# Designing a minibinder for a bacterial nucleotidyltransferase substrate binding protein-like protein

A methionine sits amid the helical face that formed the binding site on this bacterial nucleotidyltransferase substrate binding protein-like protein, with nonpolar and charged side chains around it. The starting minibinder, 92 residues long, met this face with its first two helices. Nothing here was measured: all structures and outcomes were predicted.

Target sequence: MPERDEANLLALLDAARRIRRYVSEVSSADEFGSNELVFDATLMNLVVVGEMVSRLTPELRTQHPEIDWQRVKDMRNLIAHDYLGIDAEEVWQICQSDVPLLEAQLEAILRQVQAHKQ

Starting binder: GPSEIEIYVMMEEGRLEQQKKVIAAARAGKATELQVELMISYLEAARILLRAQLNDPDPNKYTEEEKELGRKADAEITAAIEEMKAIKAAMQ

Predicted structure:
């Protein structure tokens, strides 16, 4: 695995974990959308997730088809290009399902990397 | 529509009032550690995204005016991050 891919995977995992921690401070989509600090920090970290995915090598993405890379990139585009029209309920659902799934998938990839270094 | 640099600058400008409130509360000892951490996380993410555009390998993707706008925003974000991190360190 290229060294840049490992660094970008670690950055992705950190962003996913931050998102989960921040959204744990609220208990509903309505509360999420009205908590400006949680909402804004979550949105920006989701955009970071999509940006870091674009920096992964095509080889890594091909080796891991279990991750829906296009969906991850689409999350970034939703936020970056529709800043004023963002649907808090839609983002909330992404945070409740897509982000935990991505986190688990990234952890599995990184465990494989660690195992091969032995 | 607006370029990626303009989008990120507009997002930062739209949050200036929130930033000022969090900074003021933190200076007064009235912000929670989580509030300070959330603002730092926002600012660090904003800077990552802005720098990804400023460092794009295509030298013609943005005009010099757009690049200057982005560099000015980068400097403002960096100063805000440094201030918020100093405040967080003082909170113990």

Each design was built from the best design so far and compared with it. All mutations were in the binder.

## 1. L38D, Y42H, A45S

According to the prediction, L38D, Y42H and A45S made the binder far worse at holding the target. Binder L38 had nestled among target Y22, L37, V38 and A41. Aspartate paired with target R21 but left V38 and A41 and approached the like-charged E25, a plausible cost. The histidine kept the tyrosine's partners, and the serine traded target M44 for a hydrogen bond to N45.

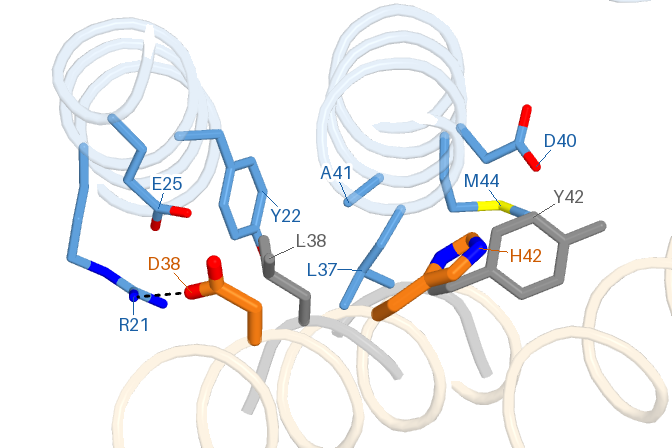
L38D and Y42H near target Y22, E25, L37 and M44, with old side chains gray, new ones orange and target residues blue. Only one of the repeated predictions is pictured each time, with dashes for its possible hydrogen bonds; the text goes by what most predictions agree on, which may be fewer bonds.

## 2. M11A, E37M, A46Q, A52V

Predicted annotation for M11A, E37M, A46Q and A52V: strongly affinity-reducing. The binder could not be placed reliably, leaving the cause open. The mutations shortened a methionine lying against target M44 and Y83, removed a salt bridge to R21, and enlarged alanines facing M44 and E51.

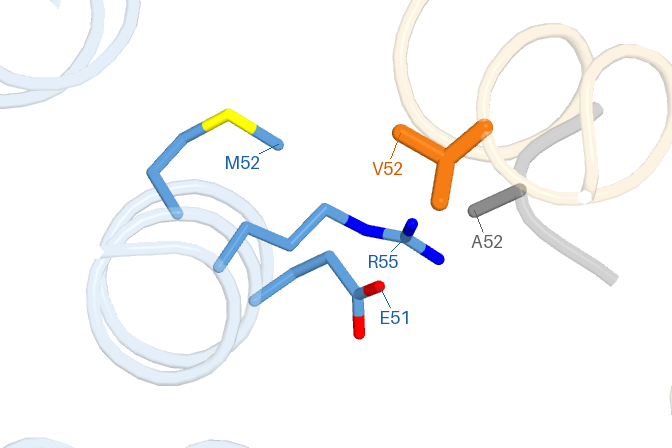
A52V beside target E51, M52 and R55.

## 3. Y8F, E37Y, A46E, Q53Y

The Y8F, E37Y, A46E, Q53Y variant, set against the best design so far, was a much weaker predicted binder. No dependable complex emerged. Removing the groups that bonded to target R76 and R21 may have contributed, as may adding a charge beside M44.

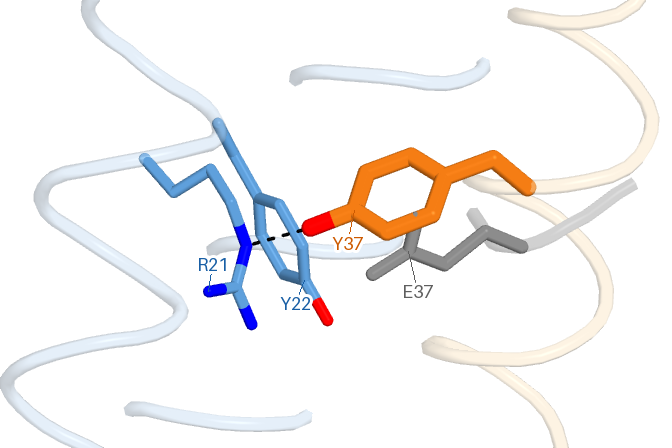
E37Y beside target R21 and Y22.

## 4. E37L, A52D

In the prediction, E37L and A52D left the binder far worse at holding the target. Its position was again uncertain. Leucine could not replace the salt bridge to target R21, and aspartate may have been repelled by target E51, which the alanine had touched.

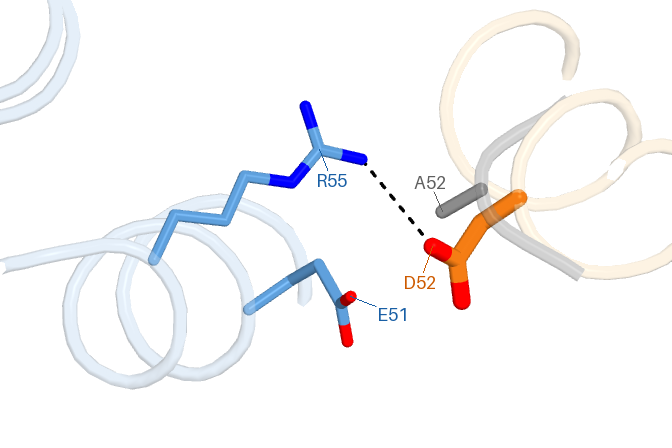
A52D beside target E51 and R55.

## 5. M11Q, R15F, Q19H, L34K

Predicted annotation for M11Q, R15F, Q19H and L34K: affinity-enhancing. Binder F15 gave up the arginine's bonds to target D40 and Y83 and lay against L37 and D40. H19 reached target E36 and L37 and hydrogen-bonded to D40, while K34 added a salt bridge to E25. Together these apparently outweighed Q11's looser contact with target M44 and Y83. This became the best design so far.

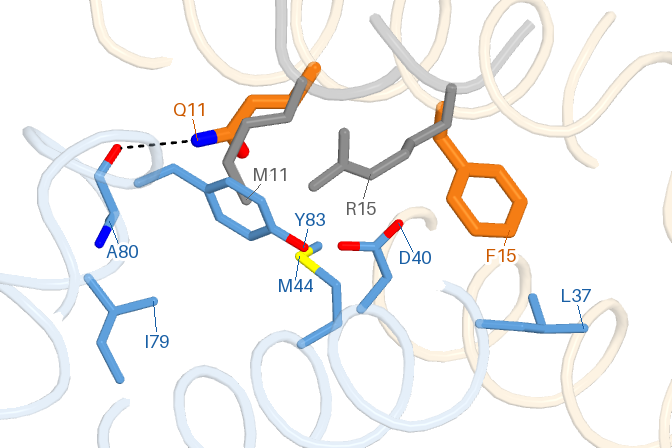
R15F and M11Q near target L37, D40, M44 and Y83.

## 6. K34F, Q35N, S41V, Y42Q

The K34F, Q35N, S41V, Y42Q variant was predicted to bind much more weakly, and its placement was unreliable. It lacked the charge that paired with target E25, the hydroxyl that bonded to Y22 and N45, and the ring that covered A41 and M44. Any of these could have mattered.

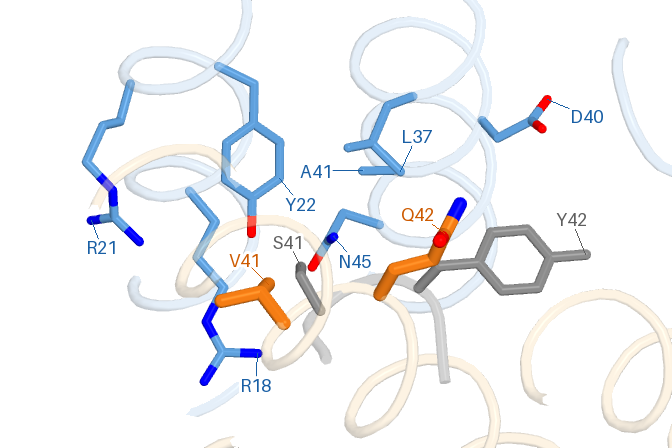
Y42Q and S41V near target Y22, D40, A41 and N45.

## 7. E4M, Q18R, Q53E

According to the prediction, E4M, Q18R and Q53E made the binder better at holding the target. Methionine gave up bonds to target R76 and H81, but binder E53 took over the pairing with R76, despite lying near E51. Binder R18 exchanged a hydrogen bond to target E36 for a salt bridge to D40. Charge matching probably helped, and all three mutations were carried forward.

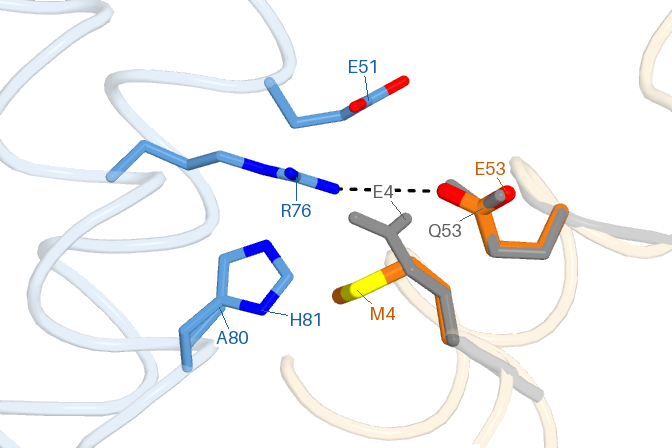
E4M and Q53E near target E51, R76 and H81.

## 8. Q11M, Q35E, Y42F

Predicted annotation for Q11M, Q35E and Y42F: roughly affinity-neutral. Methionine regained target M44, and glutamate stayed against L37. Phenylalanine kept the tyrosine's contacts with target D40, A41 and M44, suggesting that the hydroxyl was dispensable. The mutations were not kept.

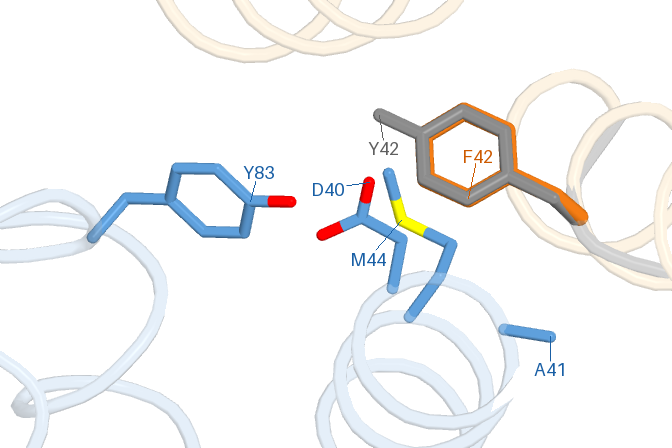
Y42F beside target D40, A41 and M44.

## 9. Q11N, R18E, H19Q, K34R

Set against the best design so far, the Q11N, R18E, H19Q, K34R variant was a far weaker predicted binder. Its docking was too uncertain to interpret. One suspect was R18E, which put a negative charge where arginine had paired with target D40.

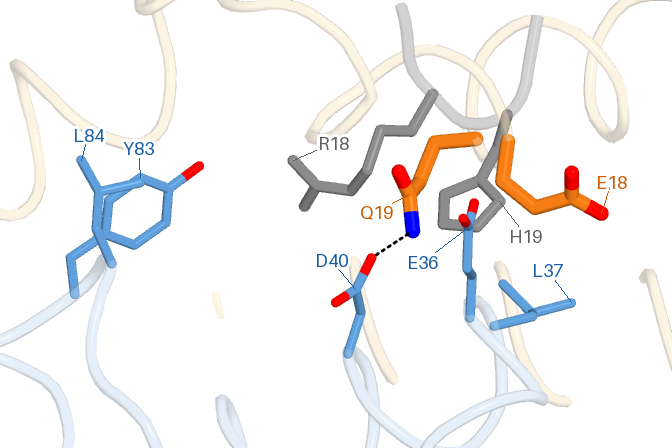
H19Q and R18E near target E36, L37 and D40.

## 10. H19Q, L49P

The prediction had H19Q and L49P making the binder much worse at holding the target. Glutamine kept the hydrogen bond to target D40 but lost E36, and proline lost V48. These small changes explained little. Proline lacks a backbone NH and may have disturbed the binder's second helix.

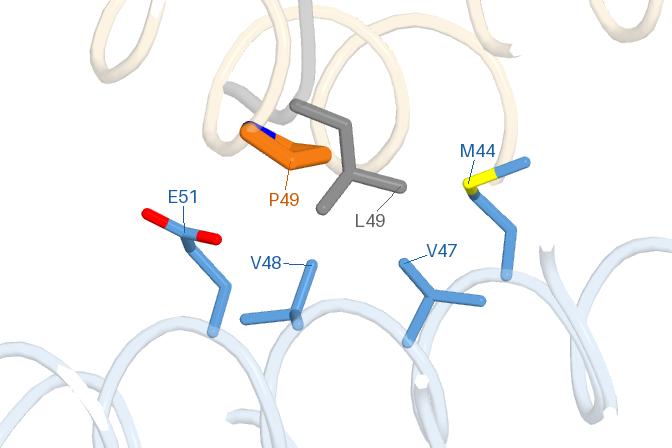
L49P beside target V47, V48 and E51.

## 11. F15M, K34I, I48W, L49Q

Predicted annotation for F15M, K34I, I48W and L49Q: strongly affinity-reducing. Methionine lost the ring's contacts with target L37 and D40, isoleucine lost the salt bridge to E25, and glutamine placed a polar group against M44 and V47. Tryptophan reached beyond target V48 to E51, M52 and R55, but evidently did not compensate.

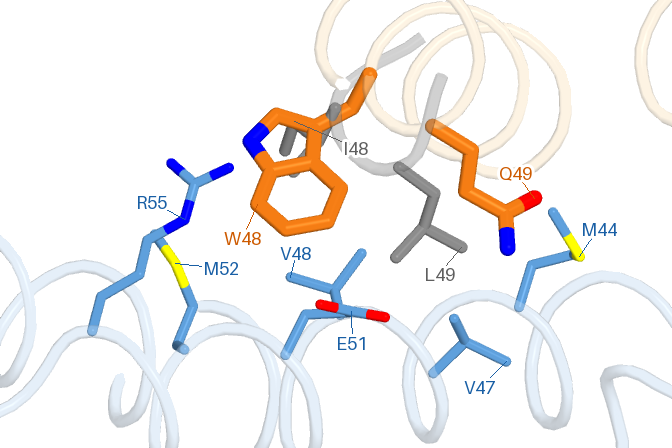
I48W and L49Q near target M44, V47, V48 and M52.

## 12. Y8F, R18K, L38N

The Y8F, R18K, L38N variant was a much weaker binder in the prediction. Lysine preserved the salt bridge to target D40, so the other mutations were likelier causes. Phenylalanine lost the hydrogen bond to target R76. Asparagine withdrew from target Y22, V38 and A41 and bonded to E25, which lost its salt bridge with binder K34.

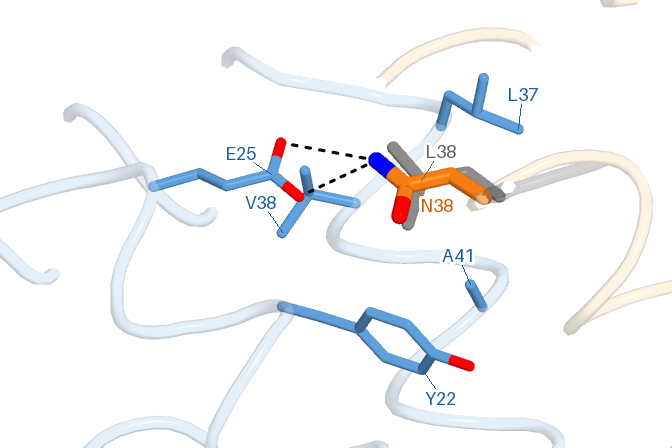
L38N among target Y22, E25, L37 and V38.

## 13. M4F, S41T, I48F

According to the prediction, M4F, S41T and I48F greatly weakened the binder's hold. The new rings added contacts, F4 with target M44 and F48 with E51, M52 and R55. However, threonine lost the serine's hydrogen bonds to target Y22 and N45, perhaps because its methyl group crowded the site. Binder Y8 and F15 also lost their partners.

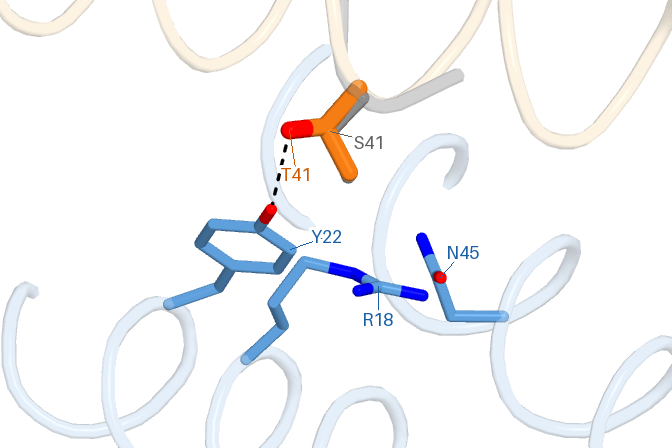
S41T beside target R18, Y22 and N45.

## 14. F15M, R18Y, V22A, S41Q

Predicted annotation for F15M, R18Y, V22A and S41Q: strongly affinity-reducing. No trustworthy arrangement was found. The mutations removed a ring against target L37 and a charge paired with D40, and lengthened the side chain facing Y22 and N45. Their effects could not be separated.

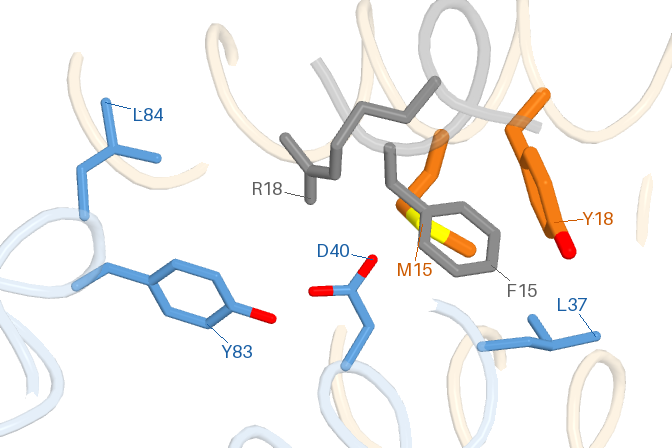
R18Y and F15M, laid onto the earlier design's pose, near target L37, D40 and Y83.

## 15. I7N, S41Y

The I7N, S41Y variant, compared with the best design so far, was a far weaker predicted binder. Asparagine lost only a glancing contact with target A80. Tyrosine leaned on target R18 and Y22 without the serine's hydrogen bonds. The binder shifted, probably to accommodate that ring, and its Y8 and F15 lost their contacts.

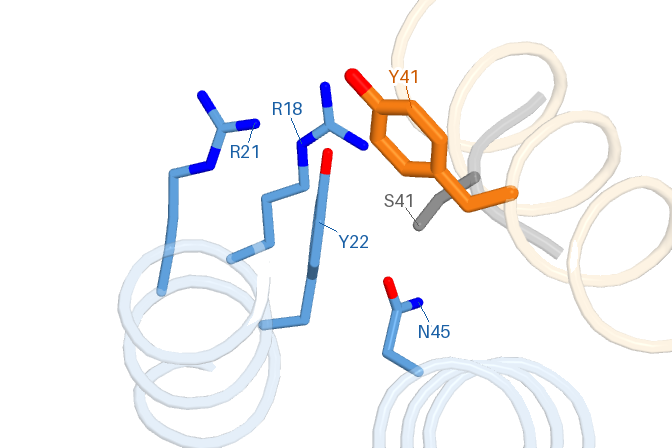
S41Y beside target R18, Y22 and N45.

## 16. R18K, Y42R, A52N

In the prediction, R18K, Y42R and A52N made the binder worse at holding the target. Lysine still paired with target D40, and asparagine touched R55 instead of E51. Arginine at binder position 42 lost D40 and set a charge against target A41 and M44, a nonpolar surface probably better suited to a neutral ring.

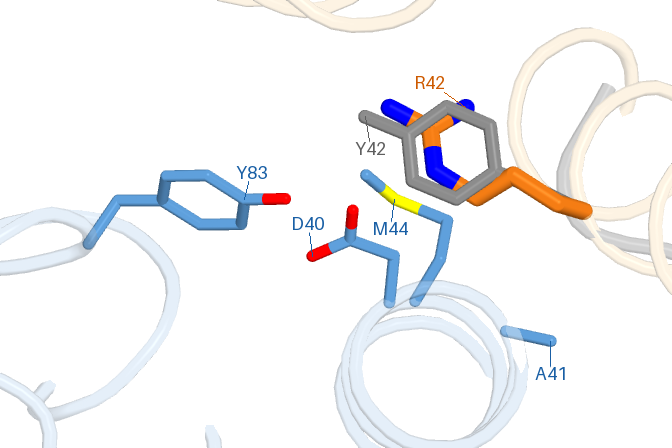
Y42R beside target D40, A41 and M44.

## 17. Y8W, Q11A, V22I, L38N

Predicted annotation for Y8W, Q11A, V22I and L38N: strongly affinity-reducing. Tryptophan traded the hydrogen bond to target R76 for contact with M44 and V47, alanine lost Y83, and isoleucine gained L37. As in design 12, asparagine left target V38 and A41 and bonded to E25, while binder K34 lost its salt bridge.

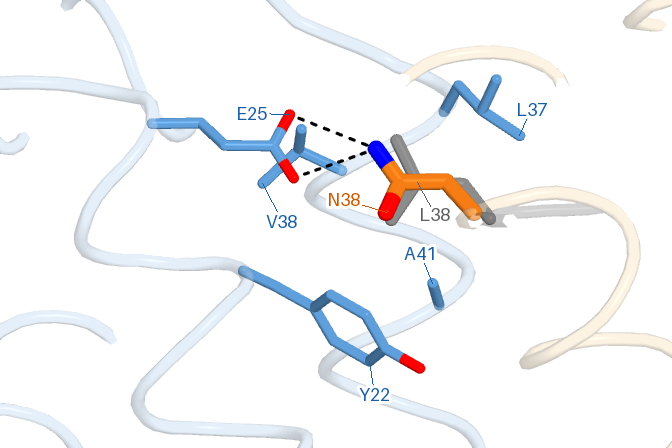
L38N near target Y22, E25, V38 and A41.

## 18. Q11Y, E37K, E53D

The Q11Y, E37K, E53D variant was predicted to be about equivalent to the best design so far. Tyrosine lay against target M44 and I79 and bonded to the I79 backbone, possibly offsetting the shorter aspartate's loss of R76. Binder E37 had by then only grazed target Y22, so lysine sacrificed little. The mutations were not kept.

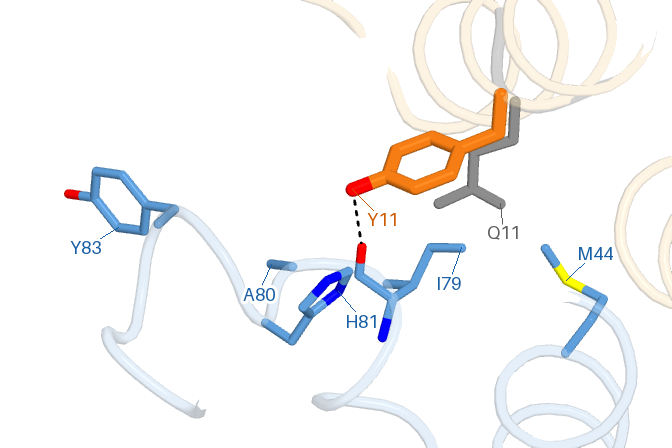
Q11Y near target M44, I79 and Y83.

## 19. L49A, P57D

According to the prediction, L49A and P57D made the binder better at holding the target. Alanine only brushed target V47, V48 and E51, while the loop aspartate formed a new salt bridge with R4. Binder M4, I7 and Y8 gained contact with target R76, A80 and V47, respectively. The salt bridge, a closer fit or both may have helped, and both mutations were kept.

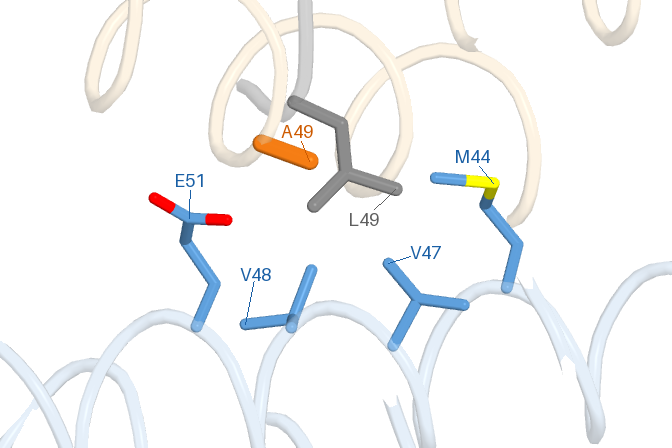
L49A beside target V47, V48 and E51.

## The best design

Design 19 was the overall best, carrying E4M, M11Q, R15F, Q18R, Q19H, L34K, L49A, Q53E and P57D. It was predicted to bind far better than the start, with a confidently modelled interface.

Final binder: GPSMIEIYVMQEEGFLERHKKVIAAARAGKATEKQVELMISYLEAARIALRAELNDDDPNKYTEEEKELGRKADAEITAAIEEMKAIKAAMQ

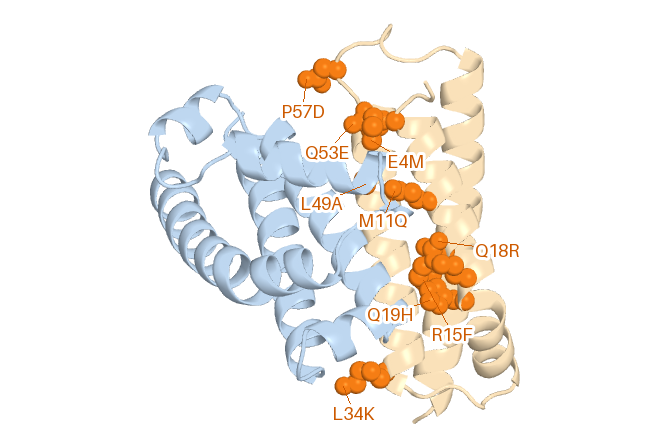
The final complex, with the target pale blue, the binder pale orange and side chains that differ from the start as orange spheres.

## What this target wants from a binder

Mutations always came in groups, so preferences at single positions were inferred. At the center, the predictions favored leucine at binder position 38 against target Y22, L37 and V38, serine at 41 bonding to Y22 and N45, and tyrosine or phenylalanine at 42 over A41 and M44. On the first helix, they favored Y8 bonding to target R76, and F15 and H19 against L37 and D40.

Around this core, they favored complementary charges: binder R18 with target D40, K34 with E25, E53 with R55 and R76, and D57 with R4. Binder position 11 tolerated glutamine, methionine or tyrosine, and position 49 tolerated leucine or alanine.

The predictions disfavored designs with polar residues at binder position 38, anything larger than serine at 41, bulky rings at 48, proline or glutamine at 49, or a replacement for alanine at 52. Extra contact did not rescue designs that gave up the central hydrogen bonds or nonpolar fit.